Q: The target is a bacterial ubiquinone biosynthesis O-methyltransferase: MNHTWDNHWSFNFRNDPKRLGFVLARYKFCSKMAPDQARILELGCSSGIGVPLLSKKAKSYVGVDLDFQALESAKDNFKHSGLTFLYEDFMGKTFGQFDVVVSLDVVEHILPQYEETYFETVIKNLDSDGICMIGTPNETSSPYASEYSKLGHVNLFSQQRLAAAIKKYFHQAFSFGLNDEIVHTGYAPMAHYLLCVGCHKK

The starting design is a 73-residue minibinder: MKEKVKEVLEKLRKIIEENKYDDSFEFSELIENEKGDFYDFEFENDDPNDSEDDIERILSIFERALRILLLGE

The two are predicted to dock like this:
């Protein structure tokens, strides 16, 4: 079977392969942070670009996305008894009890008045010992974003605000930044991308 | 660098033990890896009565991050 990405990722691979590398580095970090044999839920899985990394050591993987075309591409490309892809608006819904919830490049598209529902959705899908990993562009990167990206970014975060949002539901938040492929904990306003790990549910 | 990871984990374990009856504690550690990159690990725990299982989970998550960032694992 041929692996076929949707038009968006096929376009990025041909025209901006560095962006593909940056996105995969985020998933690589999440995969390494996840426990071996974890039950993993990804909220906003799109065409499944993170699946090879997230599912490698996972017990099971469930990906949920509202983009039908992207999700059909994921189903076509990734066939494995431990993989499930659901065409759903996940806001407020439960898909099981998971050890890890991963959600990258989603929260910046959630209107601020629905932000609470987004994080509550994360929580209700985690068992008592579960962790979340939330990634989003840094608000300090907005002046350098494409005009297309700016149209969809309705809820920008600083490192502090992302950690604070997670701390409403988790006793600990571990904050990281990414510049290109490099994961760091350096000076937060210079990070291009933010990733926060929440653990120890309240 | 493996020794540094062990040292930092032991430091965090001691801070947790010293504060197990307090309302909260903060942890901060600045570490330079072998490539000269700096990592500032900060977090705050506001659950003063963590179980031993909760403490081990916190340490496990933190160790994972230390190994990825400091050891390249």

Where do they meet?

A: The binder's second strand and second helix cover target Q172, F174 and F176, and the helix extends to target F29, K32 and M33. The connecting loop lies by target H171 and H200. Every structure and binding effect described here is computed, not measured.

Q: What do the binder substitutions E44Y and E73D do?

A: Strand residue E44 and terminal E73 make backbone hydrogen bonds to target K167 and K32, respectively. The modelled interaction is essentially unchanged, so the parent sequence stays. Y44 rests against K167, and D73 keeps its bond, which needs no particular side chain.

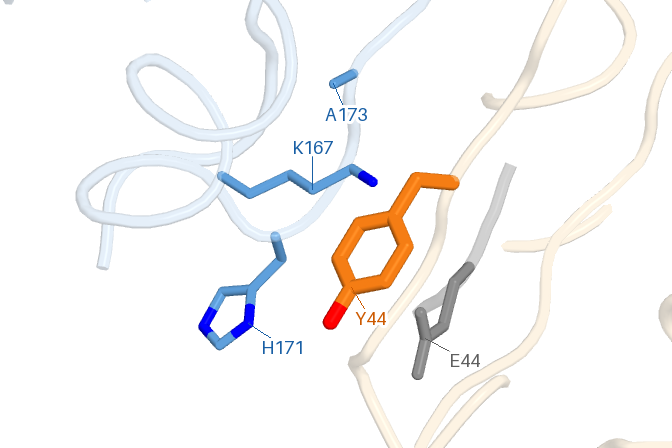
E44Y near target K167, H171 and A173, with the old side chain gray, the new one orange and target residues blue. Here and below, any dashes link polar atoms that lie close in one sampled model; only those that persist from model to model count as bonds in the text.

Q: What about D46H?

A: Loop residue D46 has a hydrogen bond to target H171 and a salt bridge to target K202. The calculation rates this candidate about level with the parent sequence. H46 only grazes target Q172, but new bonds from the binder's backbone to Q172 may offset the losses.

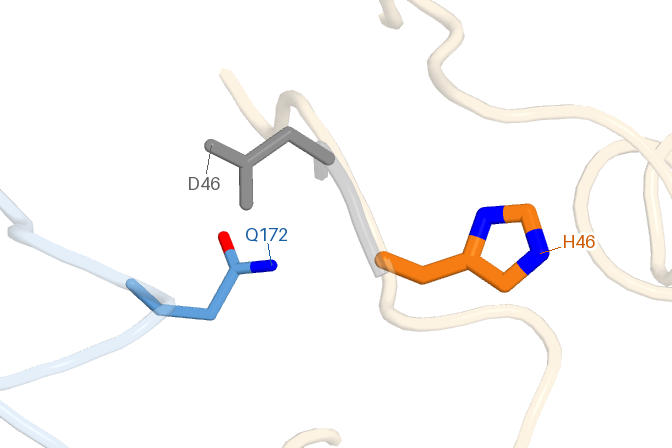
D46H beside target Q172, with the old binder laid onto the new pose.

Q: And N45L with A65F?

A: N45 hydrogen-bonds to target Q172, while helix residue A65 touches target M33 and F176. Again the modelled interaction holds steady. L45 loses the side-chain bond and F65 adds target F174, so a loss and a gain may cancel.

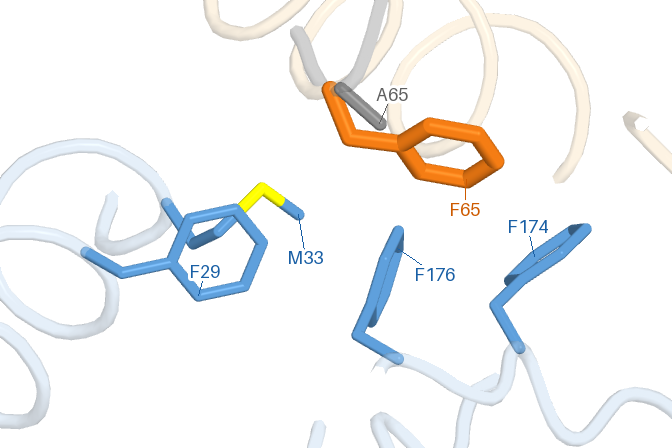
A65F among target F29, M33, F174 and F176.

Q: How does F43R fare?

A: F43 lies on the strand, against target Q172 and F174. The substitution is strongly disfavored by the calculation, and no reliable pose emerges. Arginine probably puts a charge where a nonpolar ring was sheltered.

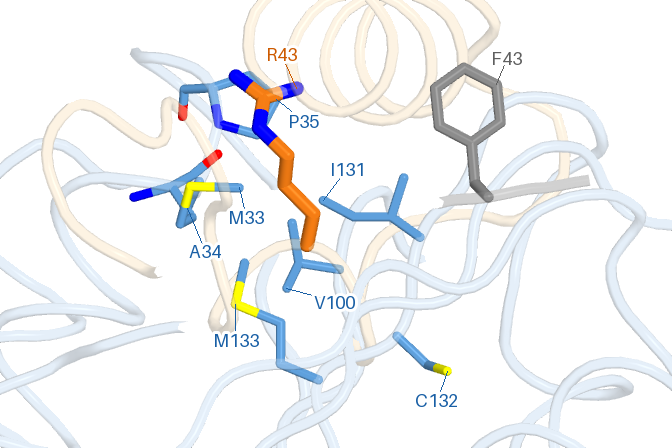
F43R laid onto the earlier pose, near target M33, P35 and I131.

Q: What happens with E42K and D47R?

A: E42 only brushes target A173, and D47 rests on target H171 and H200. The modelled interaction gets stronger, and this becomes the parent sequence. R47 keeps both contacts and hydrogen-bonds to H200. The pose shifts, pairing the backbones of binder K42 and E44 with target S175 and A173. That sheet-like pairing may explain the gain, though neither substitution can be credited alone.

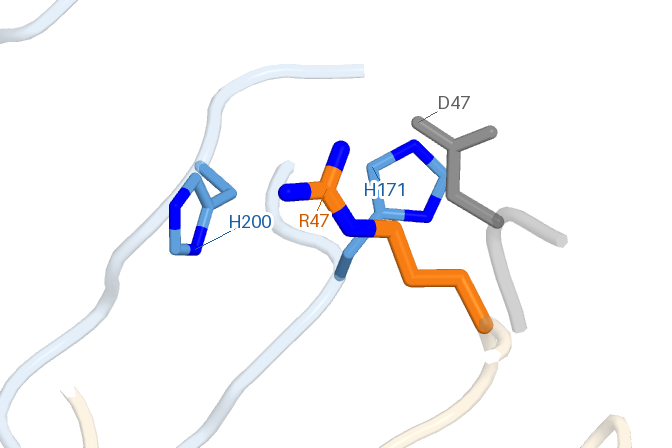
D47R beside target H171 and H200.

Q: Does E73W matter?

A: E73 bonds through its backbone to target K32. The calculation shows no real preference. W73 makes the same bond, suggesting that this side chain matters little.

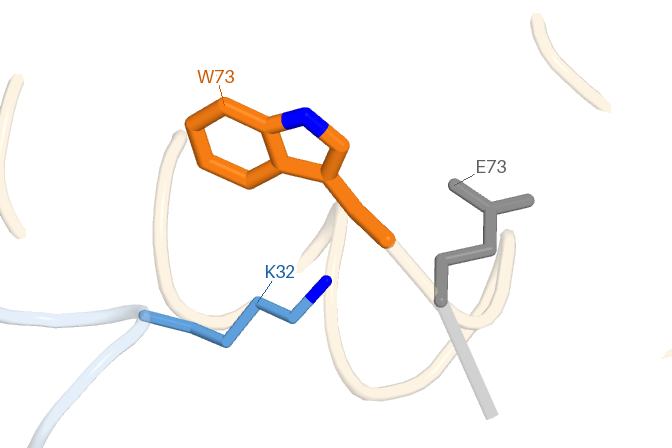
E73W next to target K32.

Q: What about D40P with E44K?

A: D40 pairs with the backbone of target G177. E44 pairs with target A173 and now forms a salt bridge with target K167. The modelled interaction gets much weaker. The pose shifts, and backbone pairing disappears at binder positions 40, 42, 44 and 46. Proline lacks an amide hydrogen and lysine faces a like charge, so either could contribute.

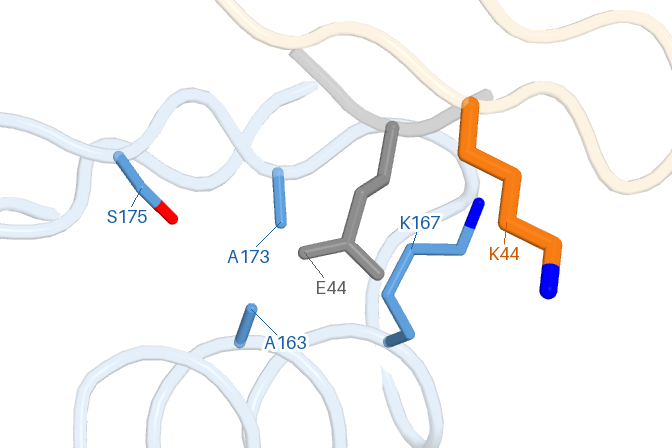
E44K near target A163, K167, A173 and S175.

Q: And Y39N with K42L?

A: Y39 hardly reaches target G177, while K42 pairs with the backbone of target S175. The calculation heavily disfavors this candidate and finds no dependable pose. Leucine could make the same backbone bond, so the contacts leave the cause unclear.

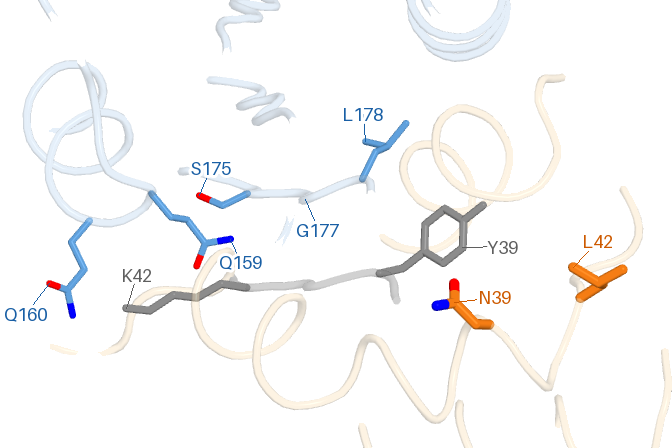
K42L and Y39N laid onto the earlier pose, near target Q159, S175 and G177.

Q: What if K42L comes with L30I?

A: L30, on the first strand, touches target P189, and K42 pairs with target S175. Here too the modelled interaction is far weaker, with no settled pose. Suspicion falls on the shared K42L, although it never appears alone.

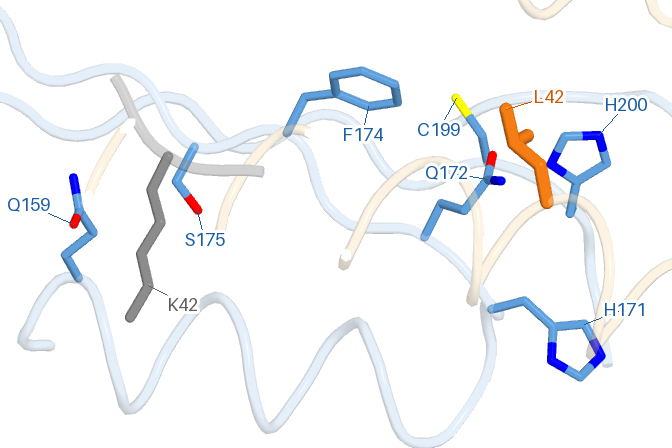
K42L laid onto the earlier pose, with target Q159, F174 and S175.

Q: How about F62A and A65I?

A: On the helix, F62 contacts target F174 and F176, and A65 contacts target F29, M33 and F176. The modelled interaction gets much stronger, and both substitutions join the parent sequence. I65 touches all four of those residues, A62 keeps F174, and binder F41 moves from F176 to F174. Redistributing bulk probably fits this hydrophobic patch better, but the two effects cannot be separated.

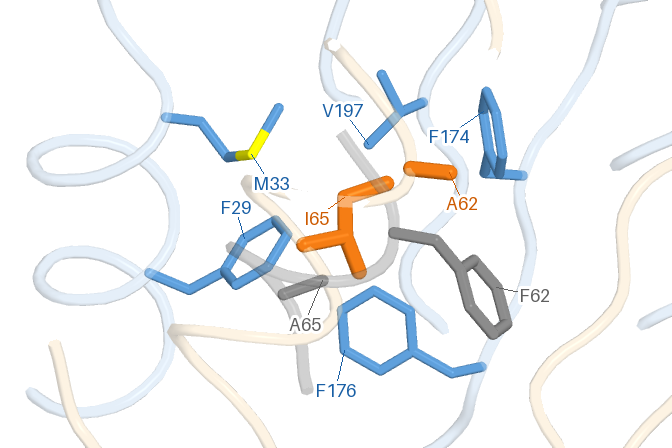
A65I and F62A among target F29, M33, F174, F176 and V197.

Q: What do I58A and I68V do?

A: I58 sits against target Q172, and I68 against target F29, K32 and M33. The pair is strongly disfavored by the calculation. A58 scarcely reaches the target and V68 loses M33, so the shorter side chains probably loosen the helix's packing.

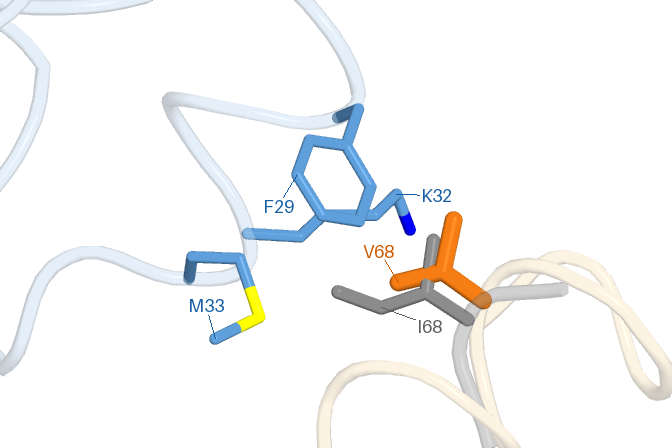
I68V beside target F29, K32 and M33.

Q: And E44W alone?

A: E44 has its salt bridge to target K167 and backbone pairing with target A173. The modelled interaction gets weaker. W44 keeps the pairing and spreads over target Q159, A163, K167, A173 and S175, but that apparently fails to repay the lost salt bridge.

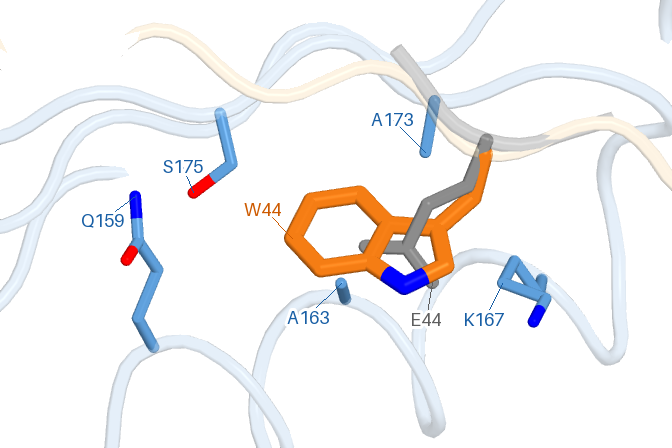
E44W with target Q159, A163, K167, A173 and S175.

Q: What about F41Y with E44K?

A: F41 leans on target F174, while E44 engages target K167 and A173. This candidate is sharply disfavored by the calculation, with no trustworthy pose. Burying a hydroxyl, reversing the charge, or both could be responsible.

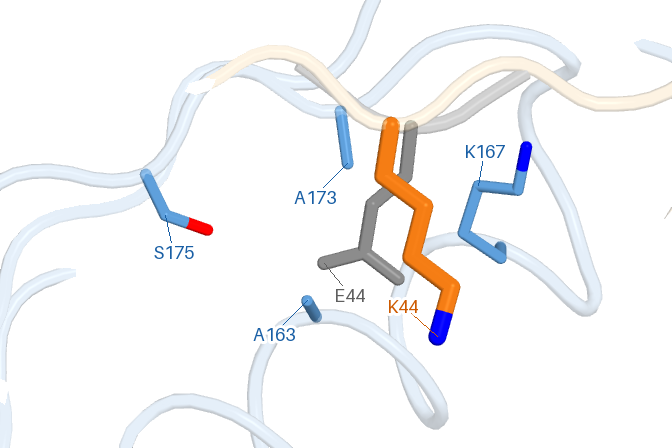
E44K near target A163, K167, A173 and S175.

Q: What does E44R do by itself?

A: It replaces the same acidic partner of target K167. The modelled interaction becomes far weaker. R44 retains the backbone pairing and adds a hydrogen bond to target S175, so the likely cause is repulsion replacing attraction at K167.

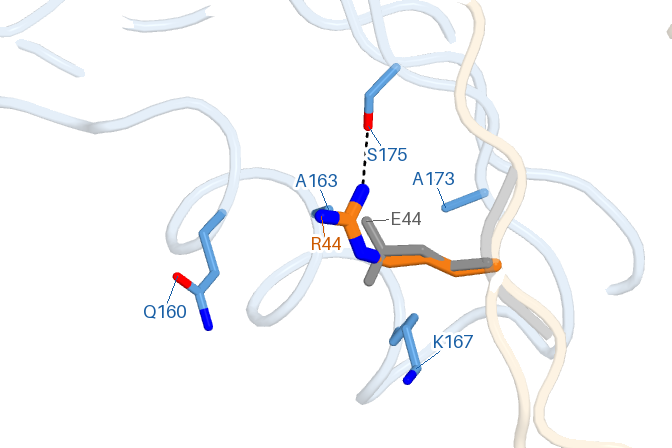
E44R alongside target A163, K167, A173 and S175.

Q: How do K42Y and R47D fare?

A: K42 pairs with target S175, and R47 lies on target H171 and H200. The calculation disfavors them by a wide margin. Y42 keeps the pairing and adds target Q159 and A163, while D47 loses H200. Restoring aspartate may weaken the loop's hold, but tyrosine could also be at fault.

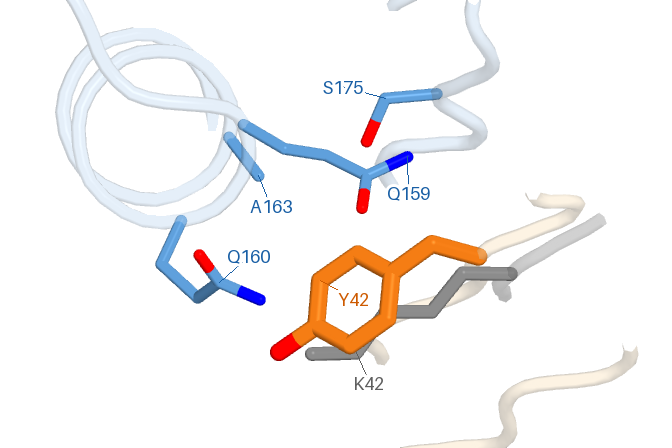
K42Y near target Q159, Q160, A163 and S175.

Q: And D50L?

A: In the parent sequence, loop residue D50 has no consistent target contact. The substitution is favored by the calculation and is carried forward. L50 only skims target Q172, so contacts do not explain the gain. Removing a charge from this acidic loop may help.

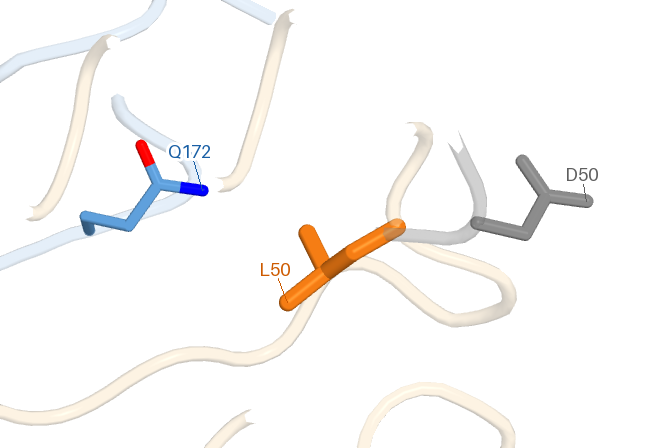
D50L near target Q172.

Q: What about K42H with R64Y?

A: K42 pairs with target S175, while helix residue R64 rests on target M33 and hydrogen-bonds to its backbone. The modelled interaction weakens. H42 keeps the pairing, and Y64 still touches M33 but loses the bond. That loss is a plausible cause, though histidine may share the blame.

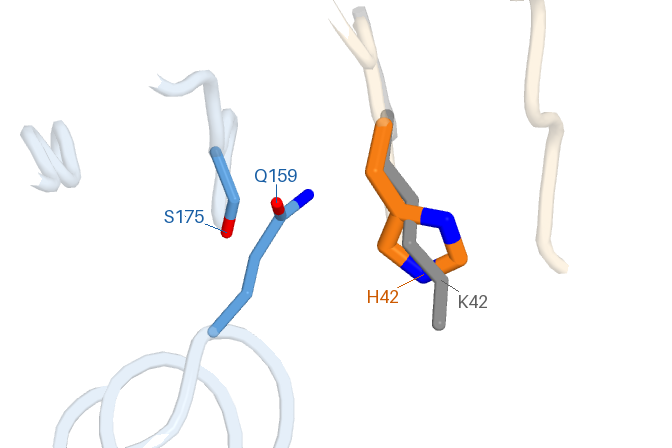
K42H beside target Q159 and S175.

Q: Which candidate ranks best overall?

A: The one carrying E42K, D47R, D50L, F62A and A65I, whose modelled interaction is far stronger than the starting design's: MKEKVKEVLEKLRKIIEENKYDDSFEFSELIENEKGDFYDFKFENDRPNLSEDDIERILSIAERILRILLLGE

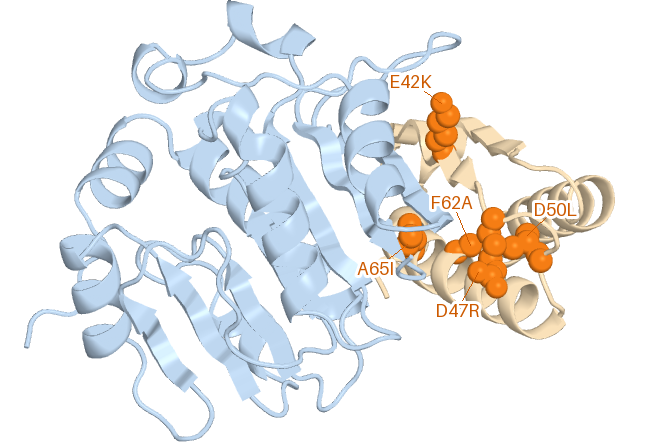
The final complex, with the target pale blue, the binder pale orange and side chains that differ from the start as orange spheres.

Q: So what does this target want from a binder?

A: The predictions favor a strand and loop whose backbone at positions 42, 44 and 46 pairs with target S175, A173 and H171. Binder F41 and F43 supply nonpolar rings against target F174, and an acidic E44 complements target K167. Binder K42 and R47 are favored as a pair, and leucine is preferred to aspartate at 50.

On the binder's helix, they favor small A62 together with branched I65, flanked by hydrophobic I58, I61, I68 and L69, with R64 bonding to the backbone of target M33. Position 73 appears tolerant.

They argue against positive charge at binder positions 43 or 44, and against trading the salt bridge for bulk. With less certainty, because those substitutions come in pairs, they also disfavor proline at 40, leucine at 42 and shorter side chains at 58 and 68.